Designing a nanobody against a Solitalea HMA domain-containing protein

The target is an HMA domain-containing protein from Solitalea: MSTLLQNRTIHIFKTNIHDQPDVNAIASALNNLPGILKWNVAIDDCDKILRIESTQTEPDEYIDLVKTLGYSCEELTF

The starting nanobody, numbered sequentially along its chain, is: QVQLVETGGGLVQPGGSLRLSCTASGFTSDDDLMTWYRQAPGKQRELVAVIILENDKTNYTDSVRGRFTISRDNTKNMVYLQMNSLKPEDTAVYYCNVFGDESWGQGTQVTVSS

Folding the sequences together gives this model.
Amino acid sequence: MSTLLQNRTIHIFKTNIHDQPDVNAIASALNNLPGILKWNVAIDDCDKILRIESTQTEPDEYIDLVKTLGYSCEELTF
Amino acid sequence: QVQLVETGGGLVQPGGSLRLSCTASGFTSDDDLMTWYRQAPGKQRELVAVIILENDKTNYTDSVRGRFTISRDNTKNMVYLQMNSLKPEDTAVYYCNVFGDESWGQGTQVTVSS
Repeated sequence: MSTLLQNRTIHIFKTNIHDQPDVNAIASALNNLPGILKWNVAIDDCDKILRIESTQTEPDEYIDLVKTLGYSCEELTF
Repeated sequence: QVQLVETGGGLVQPGGSLRLSCTASGFTSDDDLMTWYRQAPGKQRELVAVIILENDKTNYTDSVRGRFTISRDNTKNMVYLQMNSLKPEDTAVYYCNVFGDESWGQGTQVTVSS
């Protein structure tokens, strides 16, 4: 079968990342982390959903990072 | 440009069920996350459910977990939302979307009323 794909996990968080300057601030931190393949924020909805595609299966590092930058961050795992 | 068509909405009593369908076209193999959103009158659009196209892993907001199920048909560009145990607070226009895409369909109205 396929040996060509990395293991990937999509992490999804509710945040208060409000606008593009906030996204730019997050970008400085996220782009320095190994294992992140891509990410984006939907600032046009009320949940400000942050999506991170990563080789890392646990979301805790990302939650801690976003909170350290001054934003709320809650994983959609319920 | 992604094009989205939502169907399956209607009027239902509390406790009832509906199944919504979404046909999505114009997305690429790089797109990997399909979503359902809803918008009640006078409110902002809010996320309901997500499905990862690569592995069909799903997630839901608290208010619908255990009642709603997102799924898809791998052979067609179709995404579904099965809504059970419907409540009046589920009343909204429901939209599907490829996450991050700014184009939206017209949505499908779900009304839960006794």

All structures and binding effects described here come from computation, and none has been measured.

Trial 1 introduces D32N/N59W/G100W, which is predicted to stabilize the complex. In CDR1, D32 formed salt bridges with target K38 and R51 but lay near the like-charged E53, whereas neutral N32 rests against target I10. In CDR2, N59 hydrogen-bonded to the backbone of target L76, while W59 spreads over K14, L76 and F78. In CDR3, G100 scarcely reached the target, but W100 lies against its K38, W39, N40 and R51. The broad indole rings plausibly bury more surface, although the pose also shifts and no single mutation can be credited. This design becomes the parent, the base for further mutations.

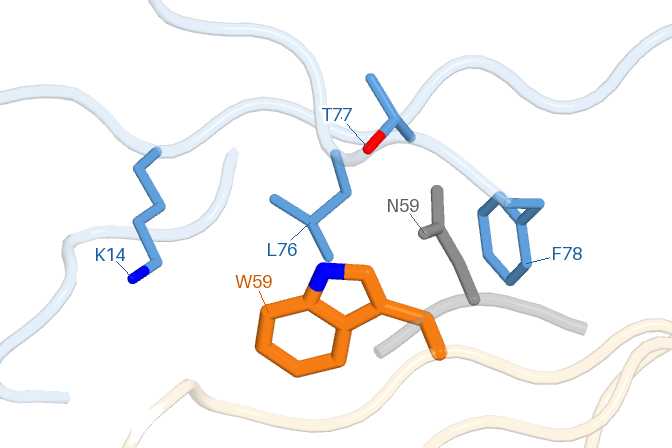
N59W beside target K14, L76, T77 and F78, with the old side chain gray, the new one orange and target residues blue. In every panel, a dashed line is a polar contact in that particular model; the text follows the consensus of the predictions, so the two can differ.

In trial 2, N32H/W59Y gives a poorer predicted binder. H32 keeps the contact with target I10 and adds a hydrogen bond to R8. Y59 covers target L76, T77 and F78 but leaves K14, and binder V50 loses F78. The smaller ring may cost more than histidine gains.

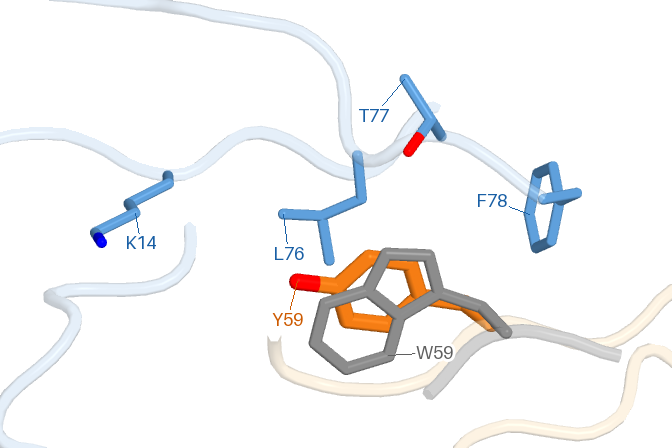
W59Y with target K14, L76, T77 and F78.

Trial 3 tests T58F/W59M and is predicted to bind worse. Like the threonine before it, F58 only grazes target F78. M59 touches target I12 and F78 but gives up K14 and L76, while binder V50 and I52 both lose F78. A flexible methionine seems a poor substitute for a flat ring here.

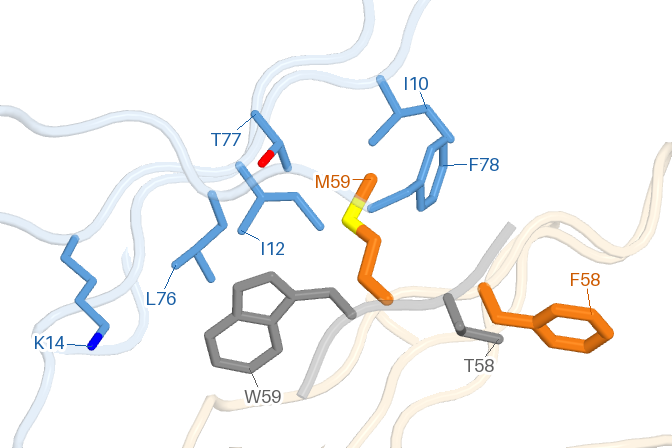
W59M and T58F with target I10, I12, K14, L76, T77 and F78.

The N32D/W59V variant of trial 4 is expected to be a weaker binder. D32 leaves target I10 and again sits near E53, now without its original salt bridges. The short V59 retains only L76 of the tryptophan's target partners. Both charge repulsion and lost packing could contribute.

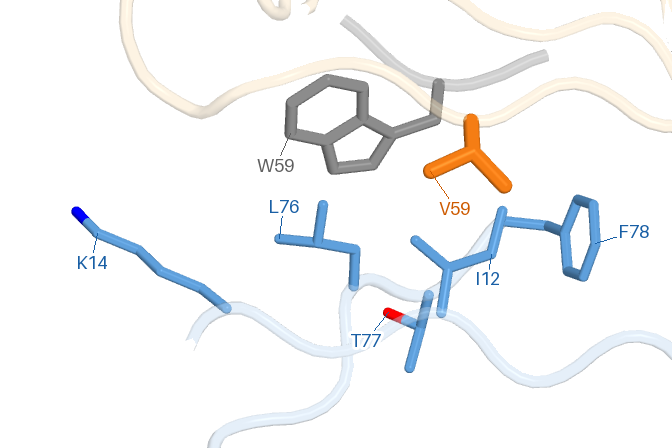
W59V with target I12, K14, L76, T77 and F78.

Trial 5, K57L/W59M, is predicted to destabilize the complex. L57 keeps the lysine's contact with target F78 and adds T3. M59 reaches target M1, L76 and F78 but not K14, and binder V50 and I52 again lose F78. Contacts near the target's N terminus apparently do not compensate.

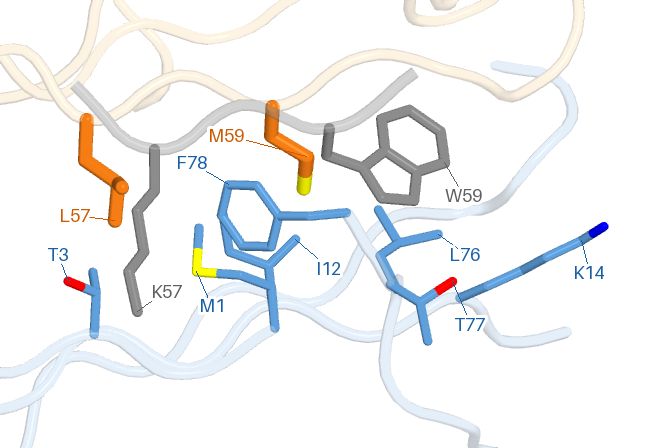
W59M and K57L with target M1, T3, I12, K14, L76, T77 and F78.

With W59Y/F99Y, trial 6 also yields a poorer predicted binder. Y59 holds target L76 and F78 but misses K14. In CDR3, F99 lay against target I10 and R51, and Y99 exchanges I10 for N40. Framework Q44 also loses its hydrogen bond to the backbone of target D44. Tyrosine at 59 has now accompanied a decline with different partner mutations, which suggests that aromatic character alone is insufficient.

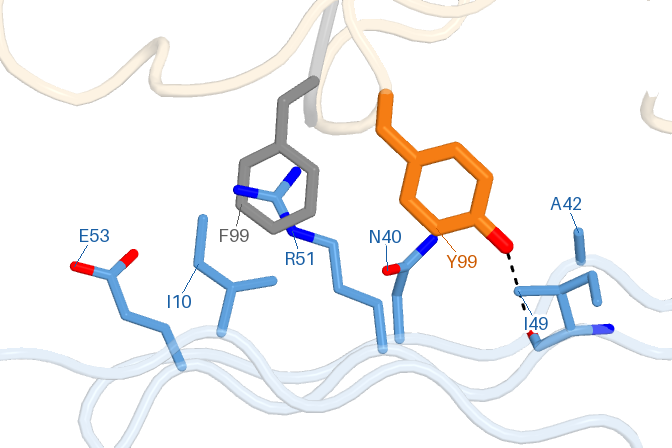
F99Y with target I10, N40, A42, I49, R51 and E53.

Trial 7 makes N32F/L33V in CDR1 and leaves predicted binding essentially unchanged. F32 finds no lasting partner where N32 touched target I10, but V33 settles against I10, which L33 only brushed. One contact may simply replace the other. The trial 1 design remains the parent.

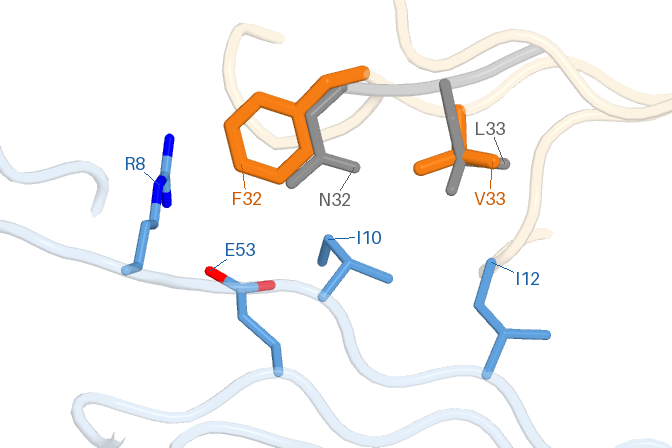
N32F and L33V with target R8, I10, I12 and E53.

In trial 8, L33F/W59N/F99I is predicted to bind far worse. The variant cannot be placed reliably on the target, so its contacts are unknown. It enlarges a marginal CDR1 residue and removes the rings that covered target K14, L76 and F78 on one side and I10 and R51 on the other. The damage cannot be apportioned among these changes.

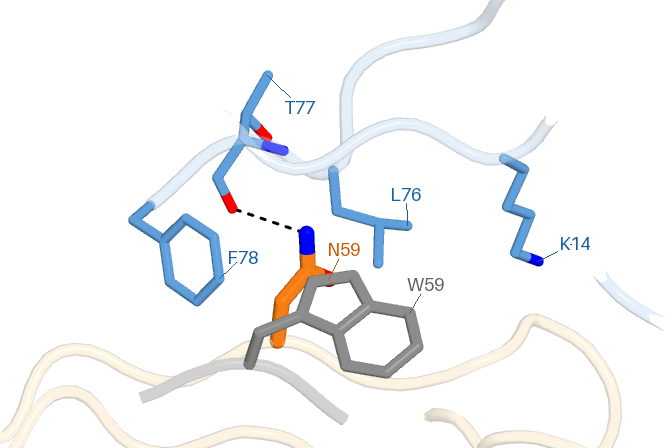
W59N with target K14, L76, T77 and F78.

Trial 9 combines I52L/F99P and is expected to be a stronger binder. Binder L52 keeps the isoleucine's contact with target F78, and P99 stays on R51 while releasing I10. The new contacts appear in CDR1: the D30 backbone hydrogen-bonds to target K38, N32 hydrogen-bonds to E53, and L33 meets I10. Proline may stiffen CDR3 and leave room for CDR1 to settle, though its effect is not separated from that of leucine. This design becomes the parent.

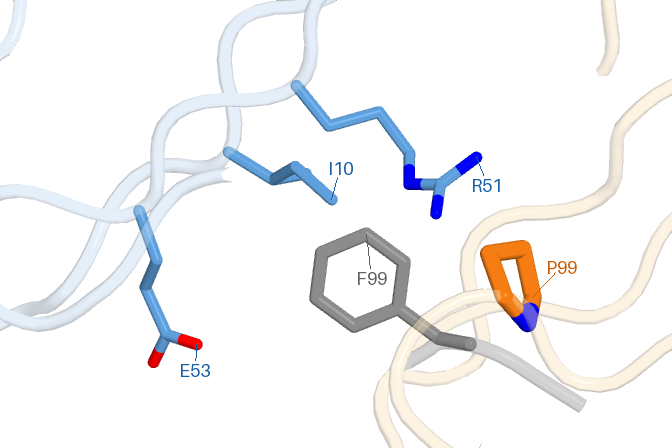
F99P with target I10, R51 and E53.

Trial 10, N32D/V50G/L52I, is predicted to destabilize the complex greatly. D32 touches target I10 but replaces the hydrogen bond to E53 with an encounter between negative charges. In CDR2, G50 has no side chain to offer target F78, and binder I52 moves from F78 to I10. W59 also loses target K14. Repulsion and thinner packing around F78 probably add together.

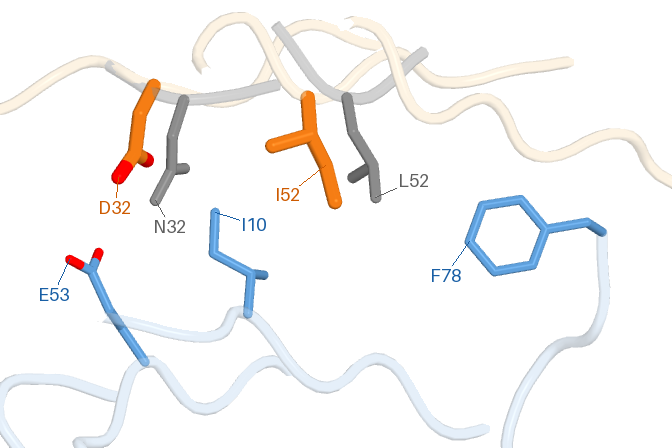
N32D and L52I with target I10, E53 and F78.

The L52V/P99S variant of trial 11 is a much poorer predicted binder. V52 keeps target F78 and adds I10, but S99 hardly reaches R51, against which proline rested. Framework Y37 loses its hydrogen bond to target D45. These modest changes do not fully explain so large a decline, and a looser CDR3 may contribute.

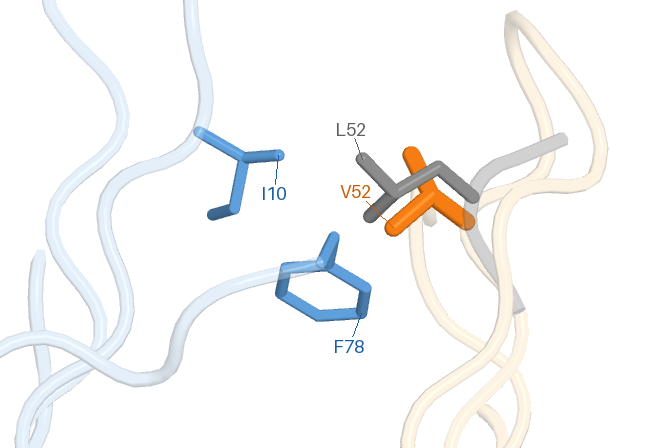
L52V with target I10 and F78.

In trial 12, N32G/E54Q/T58Y is expected to be a far weaker binder. G32 cannot make the side-chain hydrogen bond to target E53 and only skims I10. The CDR2 positions 54 and 58 remain at the fringes of target R8 and F78, respectively. The lost bond and glycine's flexibility are possible causes, but the contacts say little about the size of the effect.

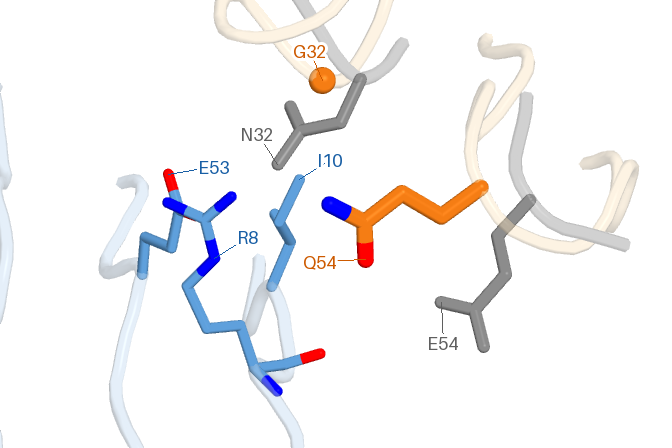
N32G and E54Q with target R8, I10 and E53.

Trial 13 introduces N32R/L52M/W100F and is predicted to bind worse. R32 turns the hydrogen bond with target E53 into a salt bridge, but also approaches the positively charged R8. M52 keeps target F78 and adds I10. F100 preserves most of the tryptophan's contacts but loses target I52, while binder D30 and P99 lose their holds on K38 and R51, respectively. A salt bridge need not help when it comes with repulsion and losses nearby.

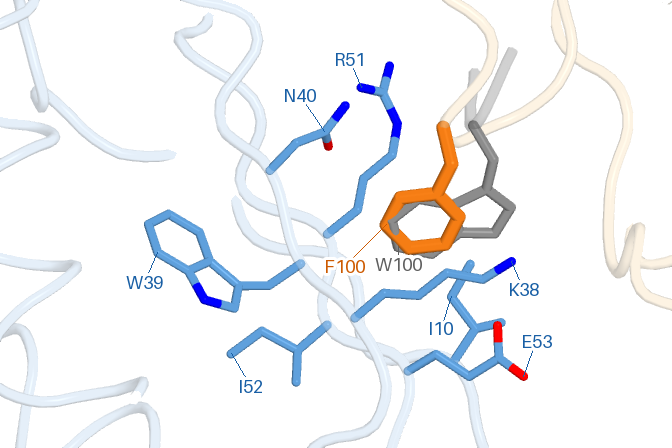
W100F with target I10, K38, W39, N40, R51, I52 and E53.

Trial 14 pairs L52I/W100G, and the variant is a much poorer predicted binder. No dependable binding arrangement emerges. Binder L52 had touched target F78, while W100 spanned target I10, K38 to N40 and R51 to E53, so losing the indole is the likelier cause. The starting design did dock with G100, but it still had the neighboring F99 ring.

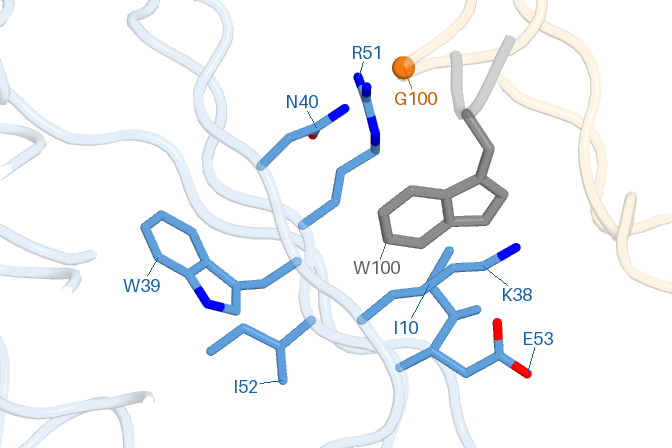
W100G, overlaid on the parent's pose, with target I10, K38, W39, N40, R51, I52 and E53.

Trial 15, L52I/W59N/W100G, is likewise predicted to bind far worse. Both interface tryptophans are gone, including the one over target K14, L76 and F78, and the position of the nanobody is again uncertain. Because L52I/W100G already produces a large decline, this trial says little about W59N itself.

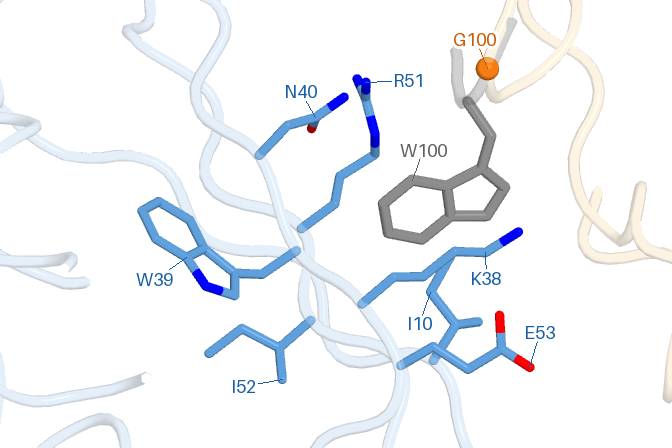
W100G in this variant, overlaid on the parent's pose, with target I10, K38, W39, N40, R51, I52 and E53.

In trial 16, V50T/P99T is predicted to destabilize the complex. T50 still touches target F78, though with a more polar side chain, and T99 has little of proline's contact with R51. Binder D30 trades its backbone hydrogen bond to target K38 for a salt bridge, and Y37 loses target D45. Serine at 99 also accompanied a lost bond between Y37 and D45, suggesting that proline helps seat the framework.

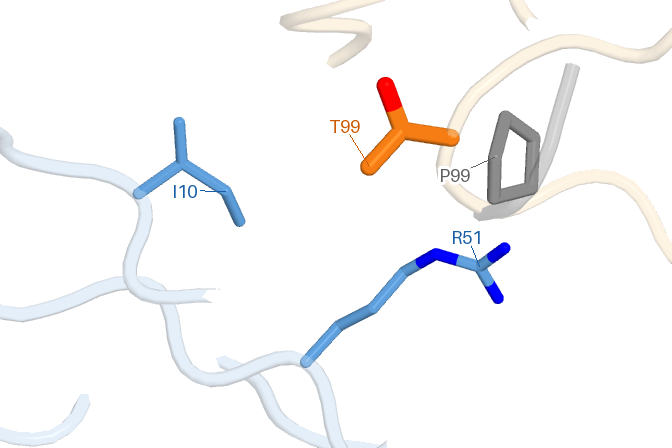
P99T with target I10 and R51.

Trial 17 tests L33I/T35D in CDR1 and is expected to be a much stronger binder. I33 retains leucine's contact with target I10, which binder L52 now also touches. T35 had no consistent partner, whereas D35 forms a salt bridge with target R51. Pairing an arginine that is already flanked by P99 and W100 is the most plausible source of the gain, although the mutations were not tested separately. Both are kept.

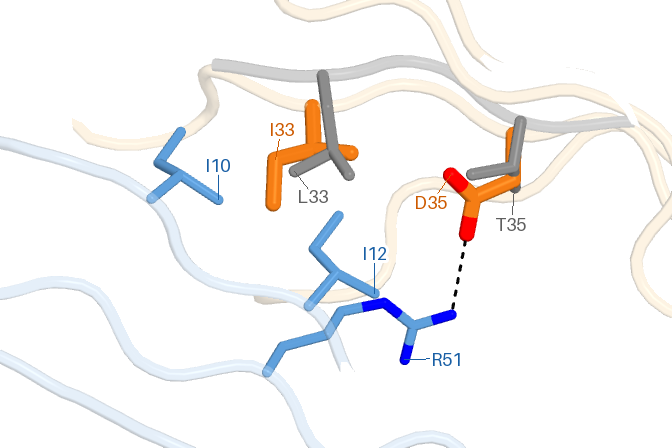
L33I and T35D with target I10, I12 and R51.

The trial 17 design is the best overall, with a confidently modelled interface and far better predicted binding than the starting nanobody. It carries D32N/L33I/T35D/I52L/N59W/F99P/G100W, and its sequence is: QVQLVETGGGLVQPGGSLRLSCTASGFTSDDNIMDWYRQAPGKQRELVAVILLENDKTWYTDSVRGRFTISRDNTKNMVYLQMNSLKPEDTAVYYCNVPWDESWGQGTQVTVSS

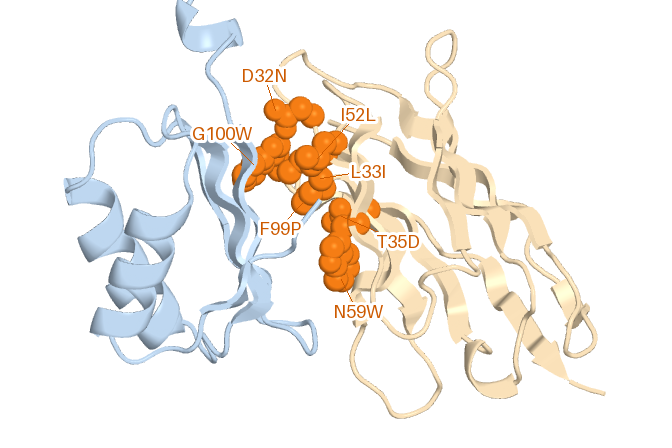
The whole final complex, with the target pale blue, the binder pale orange and side chains that differ from the start shown as orange spheres.

The predictions favor a binder that surrounds target R51 with both complementary charge and packing. Aspartate at binder position 35 supplies the salt bridge, Y37 a hydrogen bond and proline at 99 a compact, rigid neighbor. Tryptophan at 100 covers R51 and the adjoining strand residues K38 to N40, I52 and E53.

The target's K14, L76 and F78 favor another tryptophan, at binder position 59, with V50, L52 and K57 also gathered around F78. Target I10 suits aliphatic side chains at 33 and 52, and a neutral asparagine at 32 can bond to E53. The unchanged framework residues Y37 and Q44 to L47 hold target D45, C46 and I49.

These preferences rest on combined mutations, but they suggest avoiding smaller side chains at binder positions 59 and 100, serine or threonine in place of P99, and glycine or threonine at 50. Charge at 32, between target R8 and E53, also appears unfavorable, and a large ring at 58 adds no useful contact in the models.